The target is the iron donor protein CyaY from Alphaproteobacteria: MKDNLKNIAQKTLDDFFSLIEENYEEFDVDFEEEVLKFEKDDQIYILSFHEPTSQIWLSSPISGAHHFELKDKNNSKSWFSTRDLKLNLYDLILNEINK

The starting binder is a nanobody: QVQLQESGGGLVQAGGSLRLSCAASGSKRVILGVGWYRQAPGKEREFVAGISYAGNAEYADSVKGRFTISRDNAKNTVYLQMNSLKPEDTAVYYCAVLRLGFGFFNFPNLSNAGYWGQGTQVTVSS

Structure prediction before any mutation:
């Protein structure tokens, strides 16, 4: 299970890397050593997987620091915020960068 | 609003091949995860294959090694190459876009689909 979590997180970061690089040209995107960084003007997003907690960690220039856990609910999995179980990773990032 | 249109279905003999296409239109939104599903007469709709934006693929056990999912992000189109077709592959094939927030690994759960296509019939004769 733990090994699978790192692979799932890596695929999640791969999705964001490809998505942002291909569709959000205003962002400079860097994905190095399992840390995804994308920035526009002086706004810097950092997204990474924190192995000791099995969480994806996000630093947002708009909403601050977030920690996400993979939750399995009714055979559905998503990365949900540890502080707000209604807040998922994809919605948070996409809603912020589409503004 | 995203519109999905499947194409490429038809009648084929067992052992043959078909390539299905799922084209997205009507929105400038980025299409994230896309899945192919099928529904045979008298059966519930079931997962066939899914692909993430980055190209990570997942397959139902019944089609592994015979079906290949791929995507062309520039054309907003997802393909399902179906080889070594069997009569039990006969079904209406649907493509669907996952809802935001569920991620690519949720393909098998049909409740995660946000938009469905109209479907294309695949009939495999013995």

The site on the target spans a helical face from Ile8 to Asn23, a helix bearing Tyr90 and Asp91, and strand residues Leu70 and Ser76 to Trp79. Numbering runs sequentially along each chain, with no antibody scheme. However plausible, the structures and binding effects here are computed, not measured.

Each mutant is built on and compared with the template, the best design so far. Replaced residues belong to the binder, and the residues they touch belong to the target.

## Mutant 1

Problem: Asn56 and Phe104 rest against target Lys11, while Asn109 touches Asn75 and hydrogen-bonds to Ser76. What follows from Asn56→Glu, Phe104→Asp and Asn109→Tyr?

Solution: The trio is predicted to diminish binding sharply, and no reliable pose emerges. New acids might suit target Lys11, but its neighbors Asp14 and Asp15 may repel them.

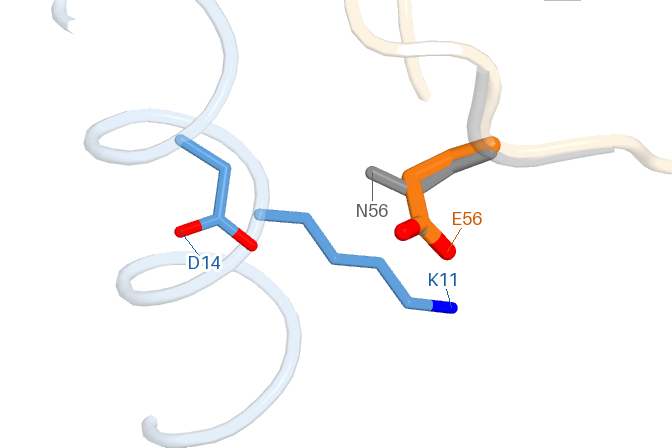
Asn56→Glu, overlaid on the template's pose near target Lys11 and Asp14, with the old side chain gray, the new one orange and target residues blue. In every panel, a dashed line is a polar contact in that particular model; the description keeps to bonds found in a majority of the models.

## Mutant 2

Problem: Ala54 sits against target Asp14 and Asp15, its backbone bonded to Asp15. Leu100 grazes Asp91 and Leu94. How do Ala54→Gln and Leu100→Lys fare?

Solution: A large loss of binding is predicted, with the placement uncertain. Glutamine may be too long to fit against the helix, though the lysine could also be responsible.

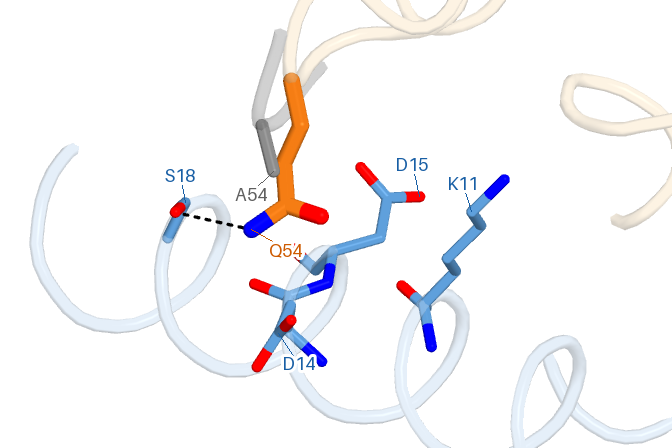
Ala54→Gln beside target Asp14 and Asp15.

## Mutant 3

Problem: Leu100 skims target Asp91 and Leu94, the Gly101 backbone bonds to Ser78, and Asn109 contacts Asn75 and Ser76. What do Leu100→Phe, Gly101→Arg and Asn109→Gly do?

Solution: They are predicted to diminish binding, leaving no dependable pose. Added bulk may crowd CDR3 against the target strand, and glycine cannot make asparagine's side-chain hydrogen bond.

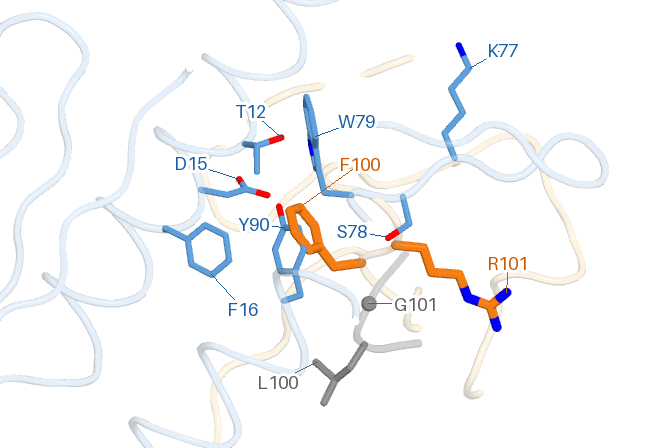
Leu100→Phe and Gly101→Arg, overlaid on the template's pose near target Ser78 and Tyr90.

## Mutant 4

Problem: Ala54 lies against target Asp14 and Asp15, and Phe102 against Ser76. What comes of Ala54→Gly with Phe102→Gly?

Solution: Predicted binding falls, and the pose is unresolved. Two glycines remove packing surface and probably loosen their loops.

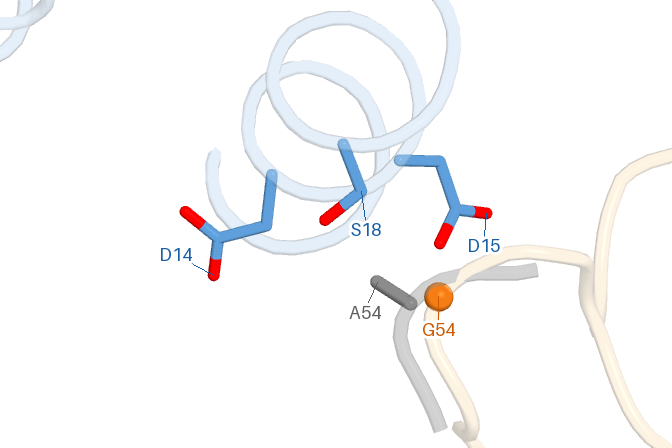
Ala54→Gly near target Asp14, Asp15 and Ser18.

## Mutant 5

Problem: Gly101 bonds to target Ser78 through its backbone, Phe102 leans on Ser76, and Asn112 hydrogen-bonds to Ser76. What is the effect of Gly101→Thr, Phe102→Leu and Asn112→Phe?

Solution: This set is predicted to diminish binding greatly. No trustworthy pose results, perhaps because all three replacements disturb the same stretch of contact with the strand.

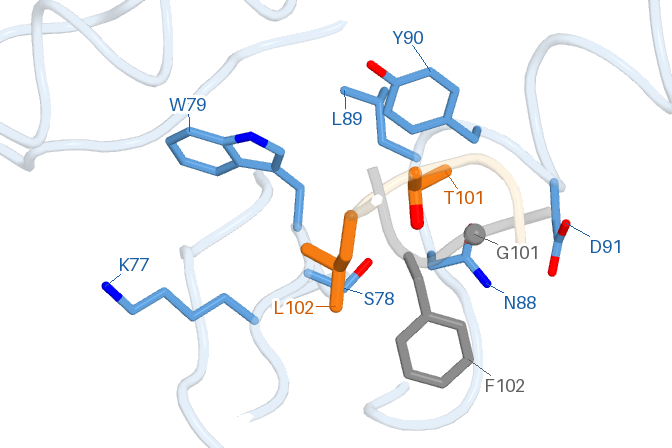
Gly101→Thr and Phe102→Leu, overlaid on the template's pose near target Ser78, Trp79 and Tyr90.

## Mutant 6

Problem: Val30 nestles against target Leu19 and Asn23, while Leu100 only brushes Asp91 and Leu94. How do Val30→Thr and Leu100→Asn affect binding?

Solution: The pair is predicted to boost binding and becomes the template. Thr30 has no lasting contact, and Asn100 merely grazes target Ser76 and Tyr90. However, binder Arg29 now bonds to the Asn23 backbone and lies against Tyr24, so the benefit may be indirect.

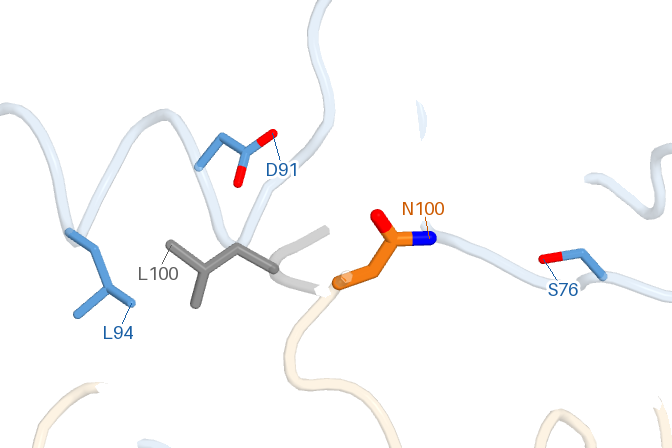
Leu100→Asn near target Ser76, Asp91 and Leu94.

## Mutant 7

Problem: Asn100 lightly touches target Ser76 and Tyr90. Asn106 rests on Ser76 and Lys77, bonding to the Lys77 backbone. What happens with Asn100→Trp and Asn106→Gln?

Solution: Weaker binding is predicted. Trp100 meets target Ser78, Phe80, Asn88 and Asp91, but the pose shifts. Gln106 keeps the backbone bond without the packing, and binder Asn109 loses its bond to target Asn75. Accommodating the ring may cost more than it gains.

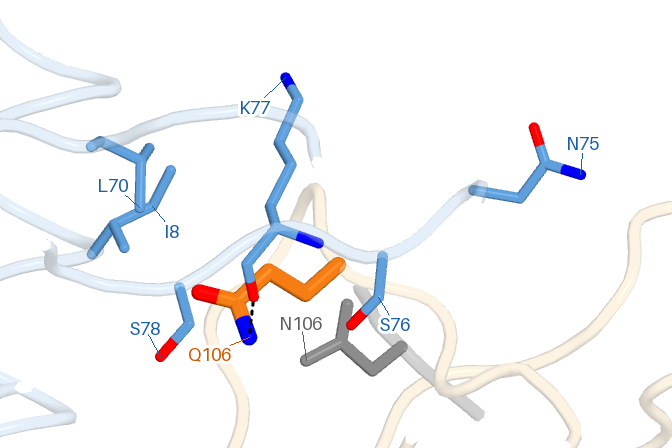
Asn106→Gln beside target Ser76 and Lys77.

## Mutant 8

Problem: Arg29 touches target Tyr24 and bonds to Asn98 and the Asn23 backbone, while Asn56 meets Lys11. What do Arg29→Tyr and Asn56→Arg bring?

Solution: The two are predicted to diminish binding severely, with no convincing pose. Tyrosine may fail to reproduce arginine's hydrogen bonds, and Arg56 would bring positive charge near target Lys11.

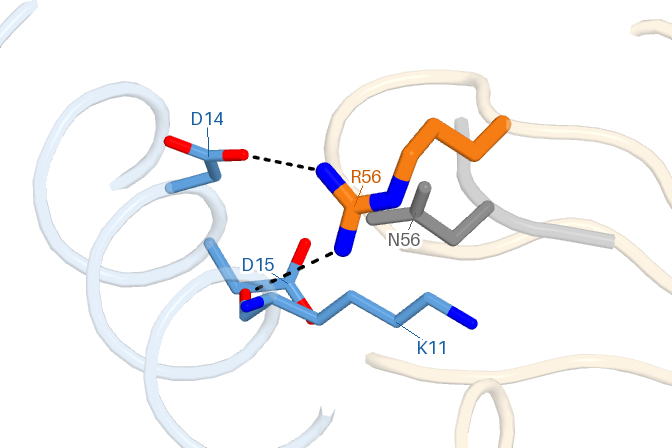
Asn56→Arg near target Lys11, Asp14 and Asp15.

## Mutant 9

Problem: Phe102 now lies against target Thr12 and Tyr90, and Phe104 against Lys11 and Thr12. What results from Phe102→Gly and Phe104→Val?

Solution: Computed binding drops steeply, and the docking becomes uncertain. Removing both rings probably strips away much of the nonpolar surface that CDR3 buries.

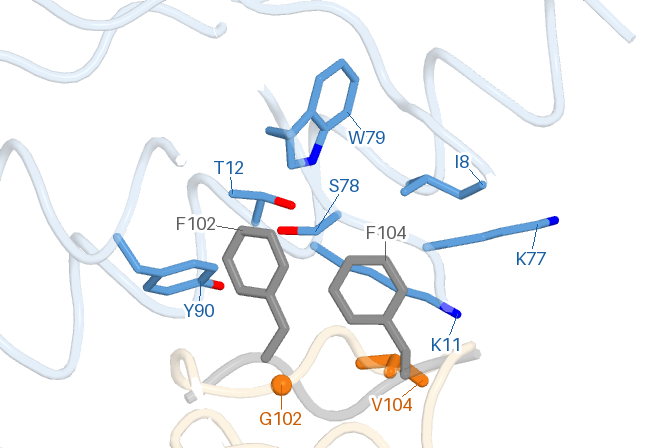
Phe102→Gly and Phe104→Val near target Lys11, Thr12 and Tyr90.

## Mutant 10

Problem: Tyr53 covers target Ser18, Leu19 and Glu22 and hydrogen-bonds to Glu22 and Asn23. Asn106 holds Ser76 and Lys77. How do Tyr53→Asn and Asn106→His perform?

Solution: They are predicted to diminish binding markedly, and no clear pose is found. Asn53 is probably too short both to cover the helix and to reach tyrosine's polar partners.

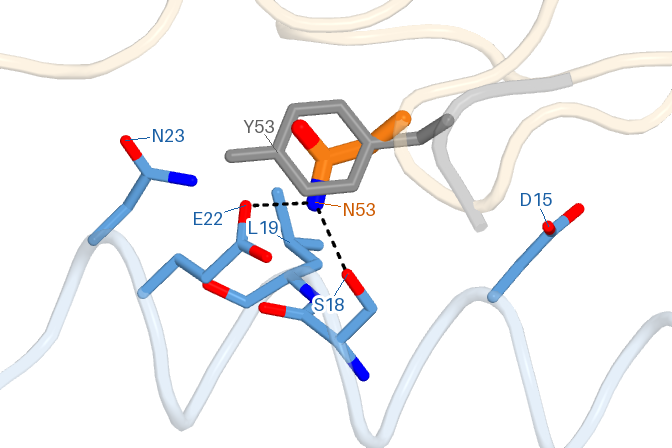
Tyr53→Asn facing target Leu19, Glu22 and Asn23.

## Mutant 11

Problem: Asn100 grazes target Ser76 and Tyr90, and Asn109 bonds to the backbones of Asn74 and Asn75. What follows from Asn100→Tyr and Asn109→Ser?

Solution: The prediction is diminished binding. Tyr100 reaches target Phe80, Asn88 and Asp91, while Ser109 touches Asn74 without hydrogen bonding. Binder Arg29 and Asn106 also lose their bonds to the target backbone, losses that seem to outweigh the new packing.

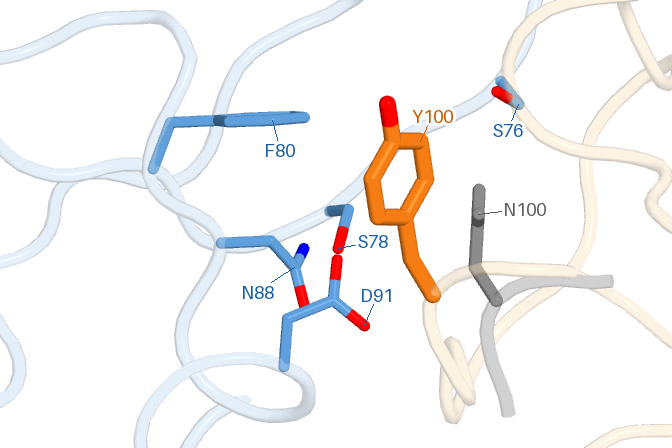
Asn100→Tyr near target Phe80, Asn88 and Asp91.

## Mutant 12

Problem: Phe105 sits against target Ile8 and Lys77, and Asn112 bonds to Ser76. What do Phe105→Arg and Asn112→Leu do?

Solution: Binding is expected to weaken greatly, with no settled pose. Target Lys77 may repel arginine, and leucine's side chain cannot hydrogen-bond.

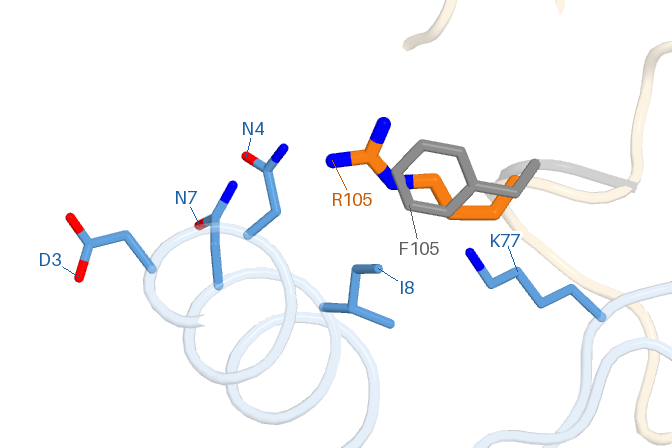
Phe105→Arg near target Ile8 and Lys77.

## Mutant 13

Problem: The Tyr53 ring lies along the target helix, with hydrogen bonds to Glu22 and Asn23, and Asn56 touches Lys11. How do Tyr53→Phe and Asn56→Arg fare?

Solution: This pair is predicted to diminish binding heavily and yields no credible pose. The missing hydroxyl may matter, but Arg56 also appeared in mutant 8 and could account for the loss.

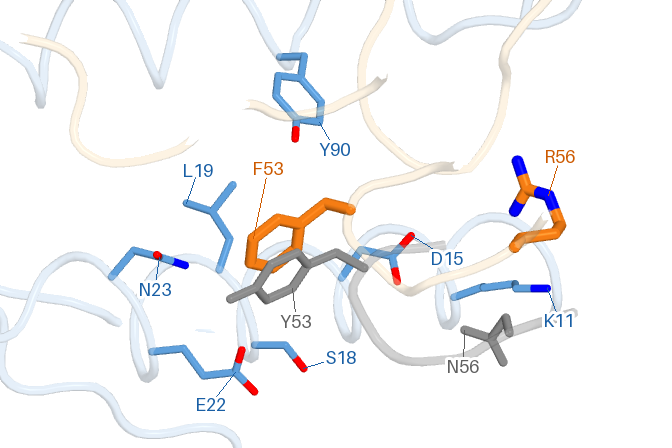
Tyr53→Phe and Asn56→Arg near target Lys11, Glu22 and Asn23.

## Mutant 14

Problem: Tyr53 spans target Ser18, Leu19, Glu22 and Asn23, Phe102 meets Thr12 and Tyr90, and Asn112 bonds to Ser76. What comes of Tyr53→Lys, Phe102→Leu and Asn112→Gln?

Solution: Much weaker binding is predicted, and the pose is in doubt. Lysine could pair with target Glu22, but that may not make up for two lost rings.

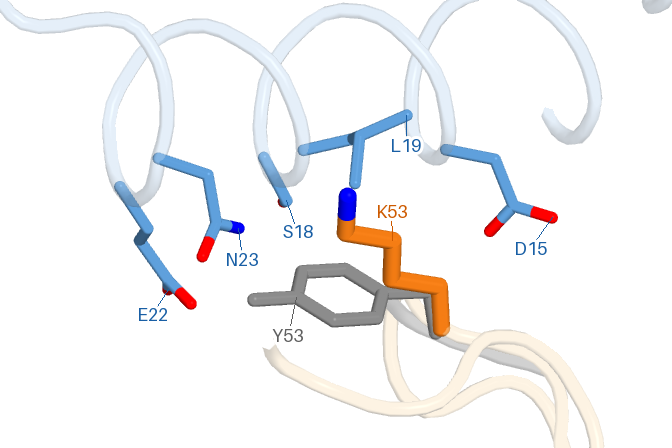
Tyr53→Lys, overlaid on the template's pose near target Leu19 and Glu22.

## Mutant 15

Problem: Leu32 contacts target Leu19 and Tyr90, Gly101 brushes Tyr90, and Asn112 bonds to Ser76. What is the effect of Leu32→Tyr, Gly101→Ala and Asn112→Lys?

Solution: Together they are predicted to diminish binding substantially, with no reliable placement. All three add bulk, and space around target Tyr90 may be tight.

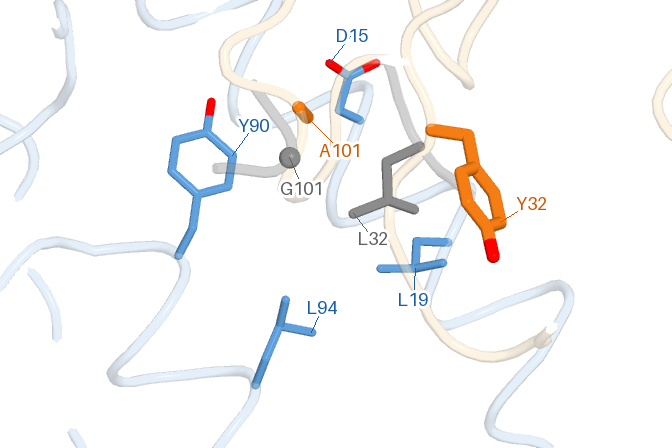
Leu32→Tyr and Gly101→Ala near target Leu19 and Tyr90.

## Mutant 16

Problem: Ser52 bonds to target Asp15, Asn56 touches Lys11, and Phe105 rests on Ile8 and Lys77. What happens with Ser52→Thr, Asn56→Tyr and Phe105→Gly?

Solution: A boost in binding is predicted, making this the template. Thr52 keeps the Asp15 bond, and Tyr56 lies against target Lys11 and Asp14, hydrogen-bonding to Asp14. Gly105 has no steady partner, but binder Phe102 now reaches target Ile8, Leu70 and Lys77, apparently using the vacated space. These gains may together offset binder Arg29 leaving target Asn23 and Tyr24.

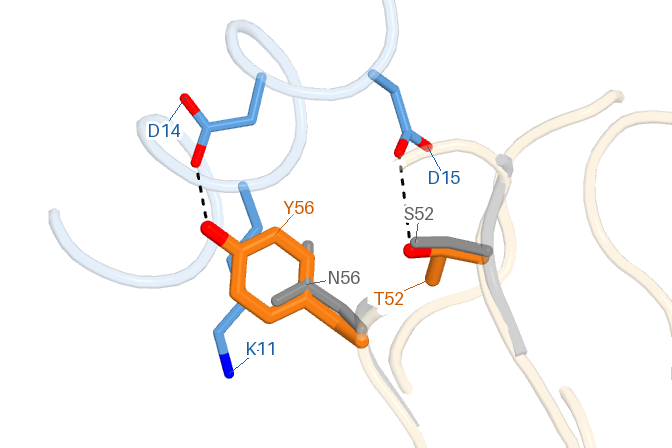
Asn56→Tyr and Ser52→Thr beside target Lys11, Asp14 and Asp15.

## Mutant 17

Problem: Thr52 hydrogen-bonds to target Asp15, and Asn100 now bonds to the Lys77 backbone. What do Thr52→Tyr and Asn100→Leu bring?

Solution: They are predicted to diminish binding. Tyr52 only skims target Asp15 and Leu100 rests on Asp91, so both bonds disappear. Binder Gly103 and Phe104 gain contacts, but probably too little to compensate, since Phe102 also withdraws from target Ile8, Leu70 and Lys77.

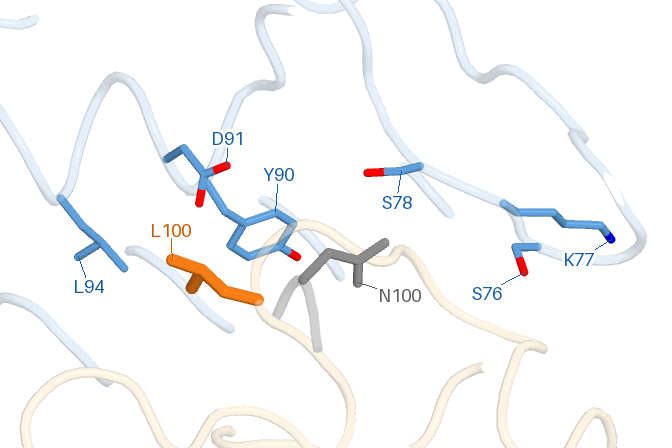
Asn100→Leu near target Lys77 and Asp91.

## Mutant 18

Problem: Thr30 grazes target Leu19 and Asn23, and Pro108 has no persistent contact. How do Thr30→Val and Pro108→Arg affect binding?

Solution: The pair is predicted to boost binding and is carried forward as the template. Val30 settles against target Asn23, while Arg108 finds no steady partner and binder Leu32 leaves target Leu19. The likely gain comes through binder Arg29, which forms a salt bridge with Asp91, touches Leu94 and bonds to Asn95. The contacts do not reveal which replacement prompts this.

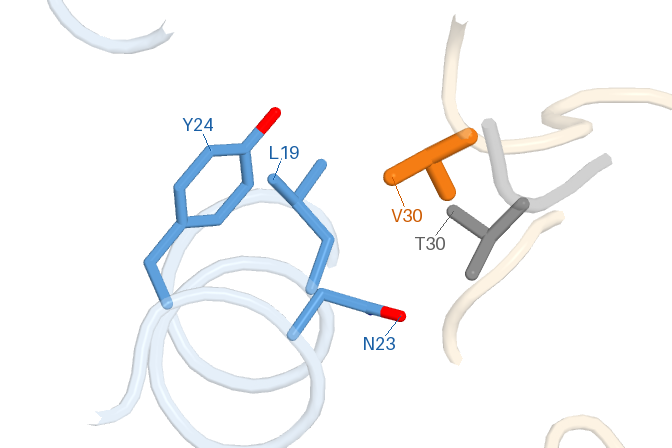
Thr30→Val near target Leu19, Asn23 and Tyr24.

## Mutant 19

Problem: Leu32 touches target Tyr90, and Phe104 touches Lys11. Phe102 sits among Ile8, Leu70, Lys77, Ser78, Trp79 and Tyr90. What results from Leu32→Phe, Phe102→Gly and Phe104→Val?

Solution: Predicted binding falls sharply. Phe32 reaches target Leu19, Tyr90 and Leu94, and Val104 meets Ile8 and Lys11, but Gly102 only brushes Asp15 and Tyr90. Binder Arg29 also loses target Leu94 and Asn95. Emptying the pocket that held Phe102 is probably the main cost.

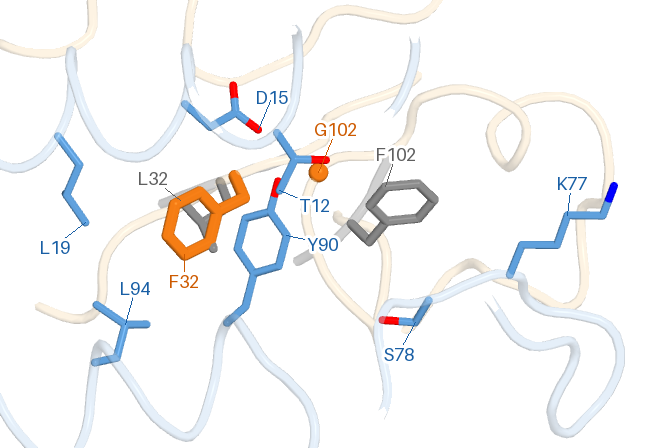
Phe102→Gly and Leu32→Phe near target Leu19, Lys77 and Tyr90.

## What the target wants

The best design is mutant 18, with a confidently modelled interface and far better predicted binding than the start. It carries Ser52→Thr, Asn56→Tyr, Leu100→Asn, Phe105→Gly and Pro108→Arg, with Val30 restored.

Its sequence is: QVQLQESGGGLVQAGGSLRLSCAASGSKRVILGVGWYRQAPGKEREFVAGITYAGYAEYADSVKGRFTISRDNAKNTVYLQMNSLKPEDTAVYYCAVLRNGFGFGNFRNLSNAGYWGQGTQVTVSS

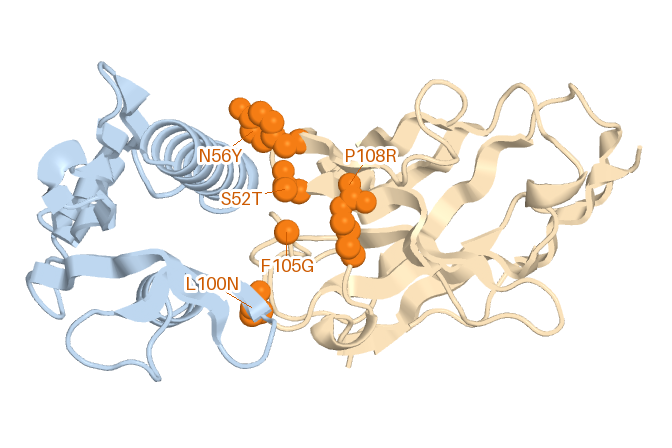
The final complex, with the target pale blue, the binder pale orange and side chains that differ from the start as orange spheres.

Because replacements always came in groups, single-position preferences are inferences. Along the target's first helix, the predictions favor a small hydroxyl side chain at binder position 52 and alanine at 54 for Asp15, tyrosine at 53 for Glu22 and Asn23, and tyrosine at 56 with phenylalanine at 104 around Lys11.

In CDR3, they favor Phe102 filling the pocket lined by target Ile8, Leu70, Trp79 and Tyr90, with glycine at binder positions 101 and 105. Asparagines at 100, 106 and 112 supply hydrogen bonds to target Asn75, Ser76 and Lys77. In CDR1, Arg29 pairs with target Asp91, supported by modest nonpolar side chains at 30 and 32.

The predictions argue against charge at binder position 56, rings at 32, 52 or 100, and giving up Tyr53, Phe102 or the strand-binding asparagines.